# Design review: a nanobody against UPF0102 protein FL622_14805

The target was the bacterial UPF0102 protein FL622_14805. Its site combined one face of a helix, a neighbouring strand and the C-terminal tail.

Target sequence: MTEARQSLGRWGEEVAARYLERRGLRVLHRNLRTPVGEIDILAREGKTLVFVEVKTRRSLAFGSPQEAVGPTKQRQILRAAQWHLSGAAPRTTVRFDVVAILAGPGEPVIEHIVNAFGLD

Starting nanobody (VHH): QLQLVESGGGLVQAGGSLRLSCTASGFTLRMGWFRQGPGKEREFVASISRSGRDIYYADSVKGRFTISRDNAKNTLYLQMNSLKSEDTAVYYCAAFVPNPGNPVAYDLYWGKGTRVTVSS

Computed backbone of the complex, before any changes:
């Protein structure tokens, strides 16, 4: 991954974190590393832990957030969430969101997809 | 509230086979197996959707382990063949269920685990 793409990703994550806080979520972790994957943002909304995948793009050719998070990535996120939660609590309420950010010359366009992919 | 009870662990010689079971006390969505070896962090083994159509394995177990489920019996299985010493671990069942009070959230539950020891 190039420096330009890494910088765009870090900017997008910061935009997403601020957005989530403005929406009343408490951001707990950013770039949470686990042995089985990384979680972009872990936040809390009430009793619910919210695992957030951040997608940042410069093009209006952005597809559906659910299509952009394919089955392989969804399984990685689920494994990382399960790993993160396995040591702390026997039962935990969770949700999986996507925050999509379109970068442009003005203010970013943000689309927040609550419960972006189901568990069947 | 949901209970997950694993069984089928034991002592087995390298090259041998074991079948683990996990019985859920109620309805579940995606289920999976994790394991924790001596002195190691818990790691993902396999997961399966409720329909049985979306299955994923860790690279270390592909071709040797088979996950399956019987929804009529609320039971998850892990058939472990060609066992190796590095498969020695406590194996944990995990399951997601819909959260009864939040339609966009899920509860993640863990079982207490069953011990598998592979001897040479």
């Amino acid at each position: 991954m190039t420096e330009a793409r890494q910088s765009l990703g870090r900017w997008g994550e910061e935009v997403a974190a601020r957005y989530l806080e403005r929406r009343g979520l408490r951001v707990l972790h950013r770039n949470l590393r686990t042995p089985v994957g990384e979680i972009d943002i872990l936040a809390r909304e009430g009793k619910t832990l919210v695992f957030v995948e951040v997608k940042t793009r410069r093009s209006l050719a952005f597809g559906s957030p659910q299509e952009a998070v394919g089955p392989t990535k969804q399984r990685q996120i689920l494994r990382a969430a399960q790993w993160h939660l396995s040591g702390a609590a026997p039962r935990t309420t969770v949700r999986f969101d996507v925050v999509a950010i379109l970068a442009g010359p003005g203010e970013p366009v943000i689309e927040h997809i609550v419960n972006a992919f189901g568990l069947d | 509230q949901l209970q997950l009870v694993e069984s089928g662990g034991g002592l087995v010689q390298a090259g041998g086979s074991l079948r683990l079971s996990c019985t859920a006390s109620g309805f579940t969505l995606r289920m999976g197996w994790f394991r924790q070896g001596p002195g190691k962090e818990r790691e993902f083994v396999a997961s399966i959707s409720r329909s049985g159509r979306d299955i994923y394995y860790a690279d270390s177990v592909k071709g040797r382990f088979t996950i399956s489920r019987d929804n009529a019996k609320n039971t998850l299985y892990l058939q472990m063949n060609s066992l190796k010493s590095e498969d020695t671990a406590v194996y944990y069942c995990a399951a997601f269920v819909p959260n009864p009070g939040n339609p966009v959230a899920y509860d993640l539950y863990w079982g207490k685990g069953t011990r598998v020891t592979v001897s040479s």

All structures were computer models, and the effects on binding were predicted from them, not measured. Residues are numbered sequentially along each chain, not by an antibody scheme.

At the start, the binder's third hypervariable loop, CDR3, made backbone hydrogen bonds with the target strand at Thr92 and Val94. Framework residues lay against the helix, while CDR1 and CDR2 met the tail at target Leu119 and Asp120.

## Where helix, strand and tail meet

The first candidate had methionine in place of the binder's Phe96, in CDR3. Benchmarked against the starting design, it ranked lower for predicted binding. The phenylalanine ring had touched target Leu78, Gln82, Val94, Phe96 and Leu119, whereas methionine reached only Leu119. Binder Arg30 also lost its backbone bond to that leucine. A flexible chain probably filled this largely hydrophobic hollow less well.

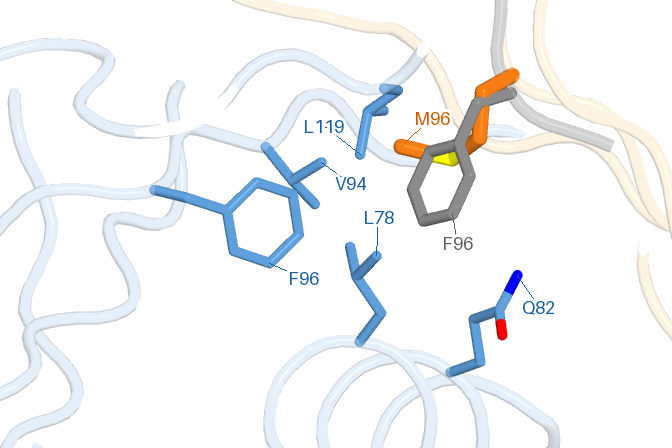
Methionine (orange) in place of binder Phe96 (gray), with target Leu78, Gln82, Val94, Phe96 and Leu119 in blue. These views use one predicted model apiece and draw its polar contacts as dashes; the text goes by what most predictions agree on, which may be fewer bonds.

With aspartate in place of Leu108, late in CDR3, the binder was predicted to bind far less tightly than the running best. Leucine had rested against target Gln82 and Leu85 and shared a backbone bond with target Thr92. The variant could not be placed reliably, so the likely cause, a charge forced against a nonpolar patch, remained an inference.

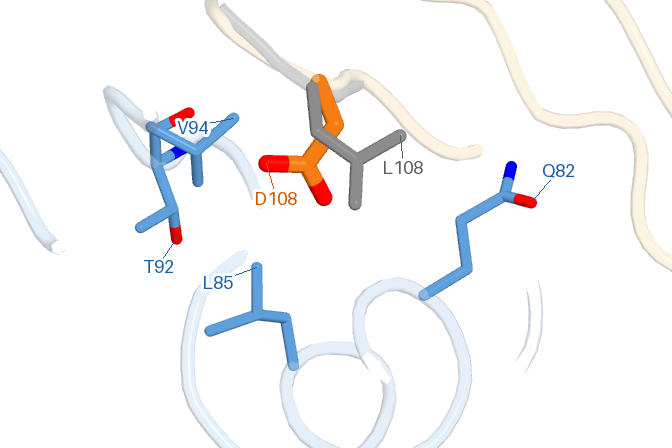
Aspartate in place of binder Leu108, laid onto the earlier pose beside target Gln82, Leu85, Thr92 and Val94.

Tryptophan in place of Arg30, in CDR1, left the binder's modelled hold tighter, and this candidate became the running best. Arginine had offered a backbone bond to target Leu119. The indole instead lay against target Leu78 and Leu119, plausibly covering more hydrophobic surface. Framework contacts shifted too, with binder Arg42 gaining hydrogen bonds to the backbone of target Ser86 and Ala88.

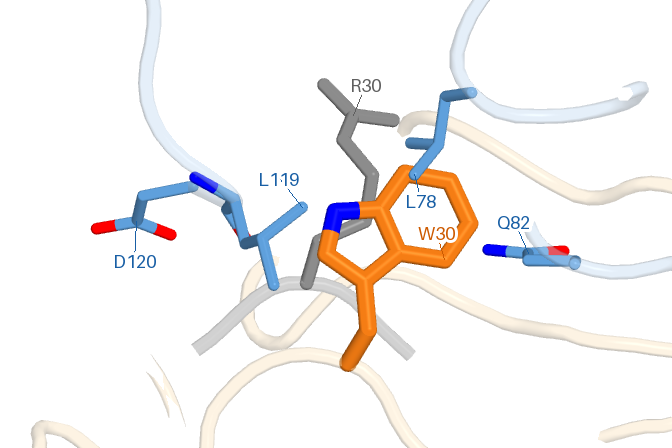
Tryptophan in place of binder Arg30, with target Leu78, Gln82, Leu119 and Asp120.

For histidine in place of binder Leu108, the predicted outcome was a large loss of affinity. In the running best, leucine's backbone had bonded to target Arg91 and Thr92. No trustworthy pose emerged for the variant, leaving no new contacts to explain the loss.

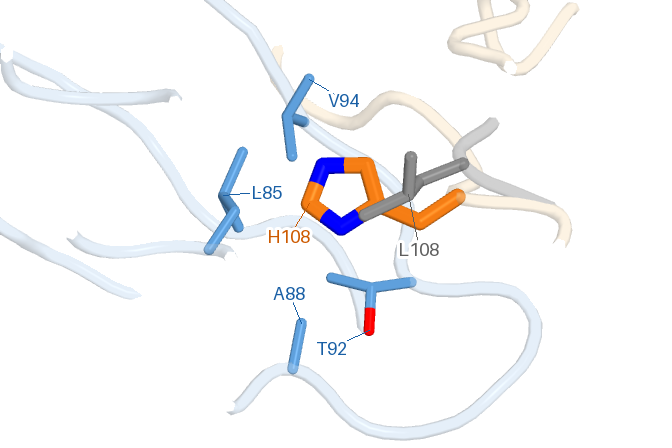
Histidine in place of binder Leu108, laid onto the earlier pose beside target Leu85, Ala88, Thr92 and Val94.

## The tail and the adjoining hollow

Tyrosine in place of Arg50, in the binder's CDR2, ranked far below the running best for computed binding. Arginine had only grazed target Asp120, while tyrosine made a hydrogen bond to it involving the backbone. The contacts did not explain the drop, though removing a positive charge near the acidic tail may have mattered.

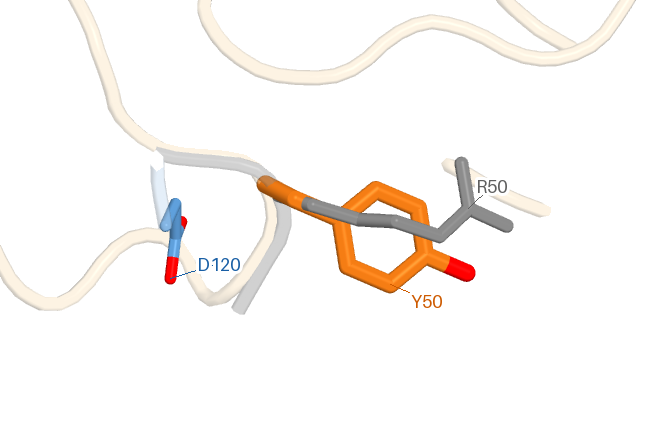
Tyrosine in place of binder Arg50, with target Asp120.

The candidate with phenylalanine in place of Tyr106, in CDR3, was expected to bind much less tightly than the running best. Both residues paired with the backbone of target Val94 and leaned on target Gly118 and Leu119. Only a hydroxyl was removed, and these unchanged contacts gave no reason for so large an effect.

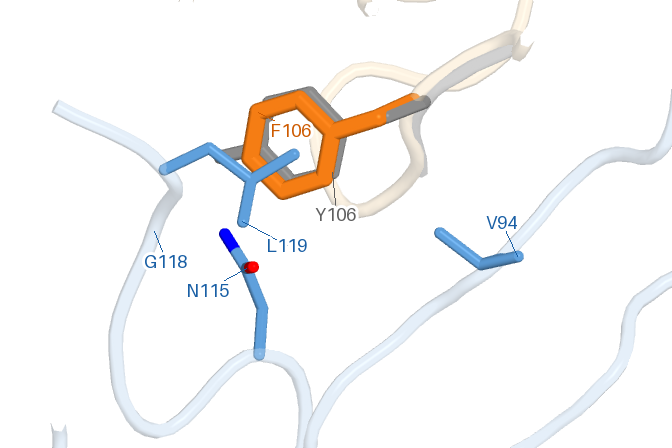
Phenylalanine in place of binder Tyr106, with target Val94, Asn115, Gly118 and Leu119.

Isoleucine in place of binder Phe96 left the predicted hold far looser than that of the running best. There the ring had touched target Leu85, Val94 and Leu119, but the variant yielded no dependable pose. Together with methionine, this suggested that hydrophobicity alone was insufficient and that the flat ring mattered.

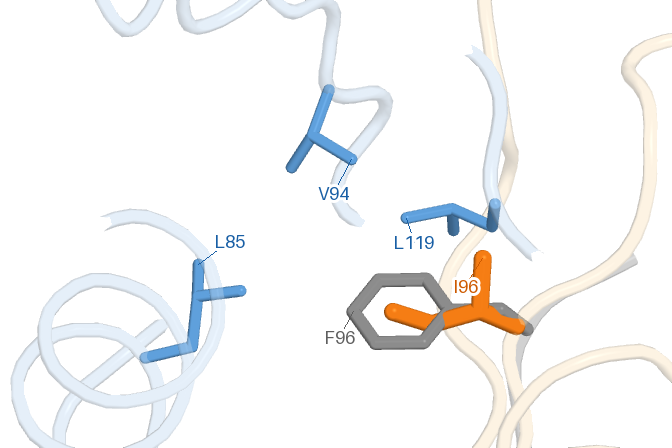
Isoleucine in place of binder Phe96, with target Leu85, Val94 and Leu119.

## The helix end and the strand edge

The next candidate carried two CDR3 mutations, threonine in place of Val97 and histidine in place of Leu108. The prediction was a gain of affinity, and both were carried forward. Histidine kept the backbone bond to target Thr92, settled against target Gln82 and Leu85, and hydrogen-bonded to that glutamine, which leucine's side chain cannot do.

Neither residue at binder position 97 touched the target steadily. Yet histidine alone had fared badly on the same background, so threonine may have helped the loop accommodate it. Threonine was never tried alone.

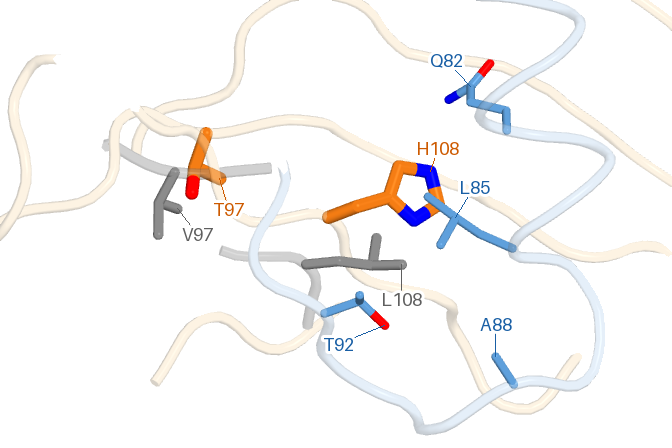
Histidine in place of binder Leu108 and threonine in place of binder Val97, with target Gln82, Leu85, Ala88 and Thr92.

Set against this new running best, threonine in place of Asp107, also in CDR3, ranked lower for predicted binding. Aspartate had formed a salt bridge with target Arg91 and a hydrogen bond with target Thr93. Neutral threonine still touched the arginine but made neither bond, which probably accounted for the loss.

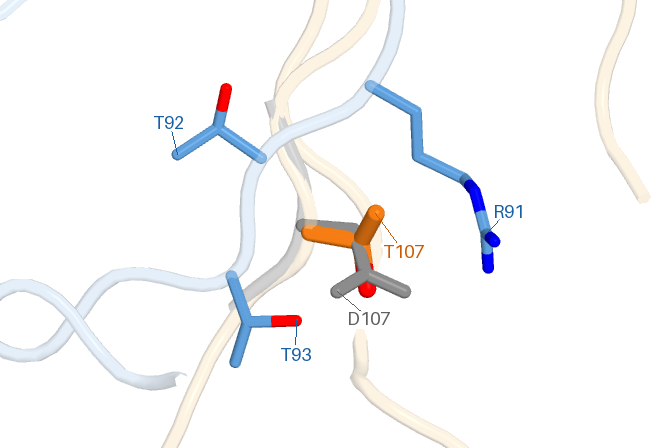
Threonine in place of binder Asp107, with target Arg91, Thr92 and Thr93.

## Between the helix and the tail

With arginine in place of Trp30, restoring the original CDR1, the binder was predicted to bind more tightly and became the running best. Tryptophan had lain against target Arg75 and Leu78, with a backbone bond to target Asp120. Arginine merely brushed the leucine, while binder Tyr56 picked up target Arg75 and binder Gln1 bonded to target Arg91. Tryptophan had lost its contact with target Leu119 when CDR3 changed, so its earlier advantage may have depended on that background.

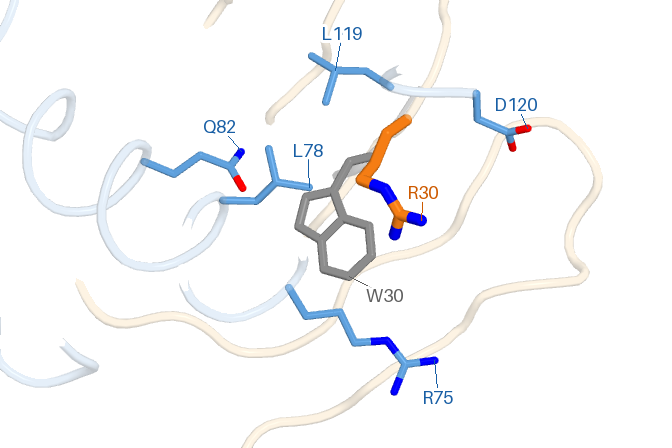
Arginine in place of binder Trp30, with target Arg75, Leu78, Gln82, Leu119 and Asp120.

Arginine in place of Ser49, in CDR2, left the modelled hold about as it was and was not kept. Serine had hydrogen-bonded to target Asp120. Arginine made a salt bridge there and bonded to the backbone of target Gly118, but binder Tyr106 lost its bond to the backbone of target Leu119. These changes may have cancelled out.

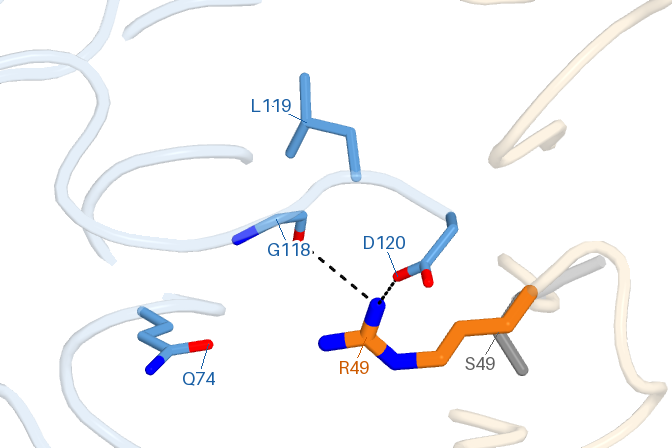
Arginine in place of binder Ser49, with target Gln74, Gly118, Leu119 and Asp120.

Tyrosine in place of binder Phe96 brought a predicted loss of affinity relative to the running best. It kept the ring's contacts with target Leu78, Gln82, Val94 and Leu119 and added target Phe96. Its hydroxyl found no hydrogen-bond partner on the target, so burying it may have cost more than the added packing returned.

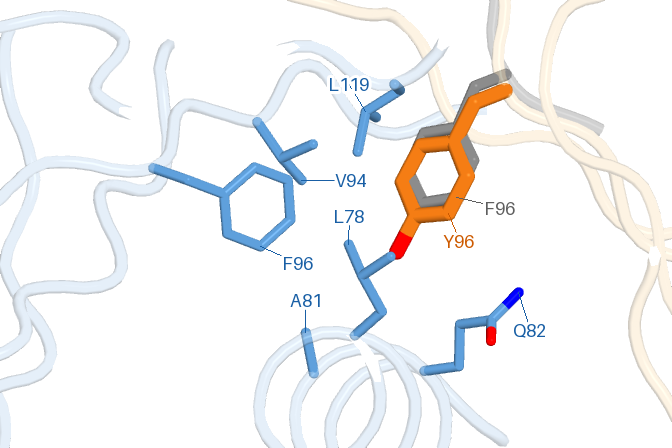
Tyrosine in place of binder Phe96, with target Leu78, Ala81, Gln82, Val94, Phe96 and Leu119.

A binder combining threonine in place of Ser51, in CDR2, with tyrosine in place of Phe96 ranked below the running best for computed binding. Serine's faint contact with target Asp120 disappeared, and tyrosine reached target Phe96 but lost target Leu78. The result resembled that for tyrosine alone, leaving threonine's share unclear.

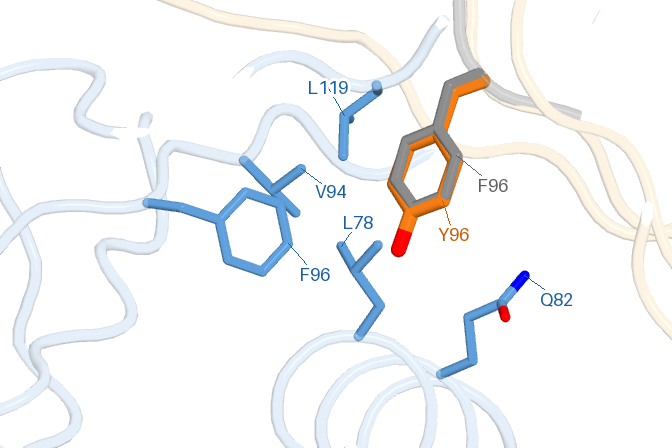
Tyrosine in place of binder Phe96, with target Leu78, Gln82, Val94, Phe96 and Leu119.

The candidate with glutamine in place of binder Arg30 was expected to bind about as tightly as the running best, so arginine stayed. Both skimmed target Leu78, and glutamine also grazed target Asp120. A positive charge here seemed to matter little in this background.

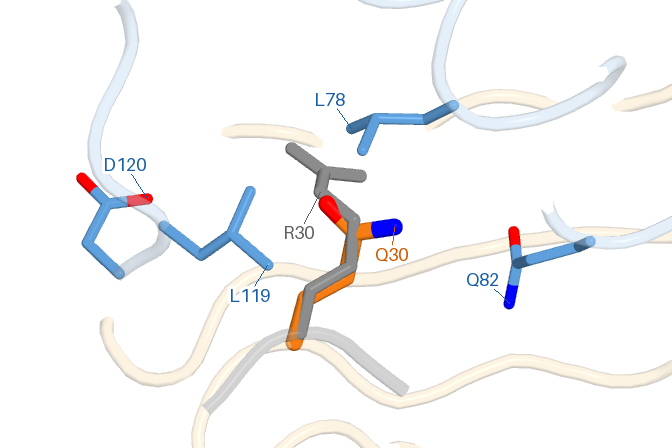
Glutamine in place of binder Arg30, with target Leu78, Gln82, Leu119 and Asp120.

## The strand and the base of the tail

Threonine in place of Val104 and leucine in place of Tyr109, both in CDR3, left the predicted hold essentially unchanged and were not retained. Valine had touched target Arg95, Val114 and Asn115, of which threonine kept only Val114. Leucine lay against target Arg91 as tyrosine had. Both positions appeared tolerant, although neither mutation was tried separately.

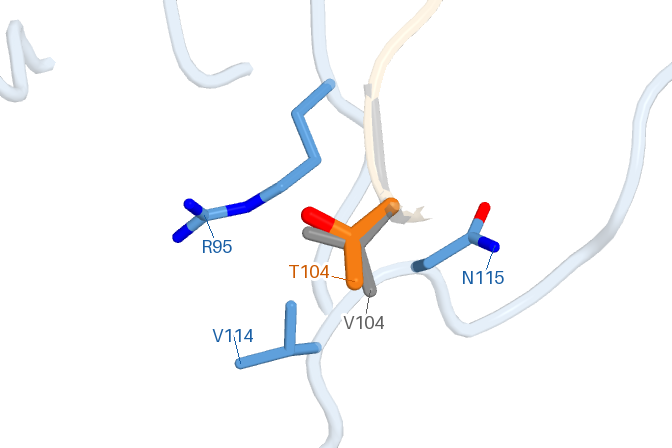
Threonine in place of binder Val104, with target Arg95, Val114 and Asn115.

For threonine in place of binder Tyr106, the prediction was no real change in affinity, and the running best stood. Threonine kept the backbone bond to target Val94 and the packing against target Leu119, but lost hydrogen bonds to target Asn115 and the Leu119 backbone. Tyrosine was therefore apparently dispensable here, and phenylalanine's poor showing on an earlier background remained unexplained.

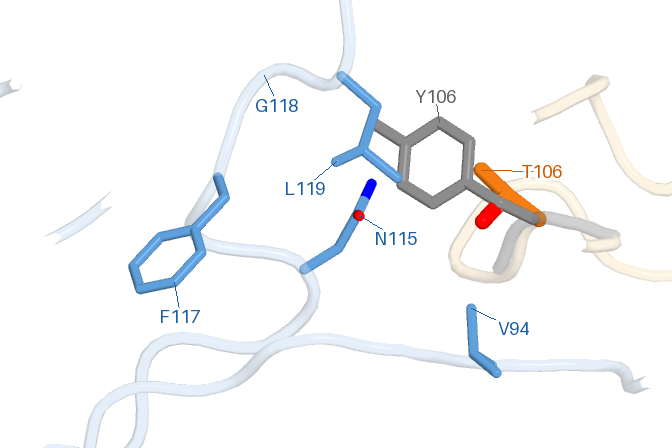
Threonine in place of binder Tyr106, with target Val94, Asn115, Phe117, Gly118 and Leu119.

## The whole interface

The overall best was the candidate that restored binder Arg30. It differed from the start only by threonine in place of Val97 and histidine in place of Leu108. It ranked far above the start for predicted binding, and its interface was modelled with confidence.

Final sequence: QLQLVESGGGLVQAGGSLRLSCTASGFTLRMGWFRQGPGKEREFVASISRSGRDIYYADSVKGRFTISRDNAKNTLYLQMNSLKSEDTAVYYCAAFTPNPGNPVAYDHYWGKGTRVTVSS

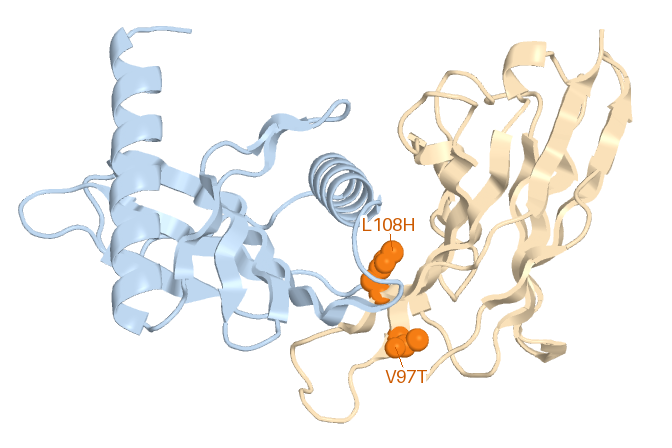
The final complex, with the target pale blue, the binder pale orange and the side chains that differ from the start as orange spheres.

The predictions favored a CDR3 paired through its backbone with target Thr92 and Val94. Within that loop they preferred phenylalanine at 96 for the hydrophobic hollow, aspartate at 107 for target Arg91 and Thr93, and histidine at 108 for target Gln82 and Leu85, provided threonine stood at 97. Near the acidic tail, they preferred arginine to tyrosine at binder position 50. In the final background, the binder tolerated arginine or glutamine at 30, serine or arginine at 49, and tyrosine or threonine at 106.

The predictions argued against methionine, isoleucine or tyrosine at binder position 96, phenylalanine at 106, threonine at 107, and aspartate or unaccompanied histidine at 108. They favored tryptophan at 30 only before CDR3 changed, so a preference computed on one background did not always carry over to the next.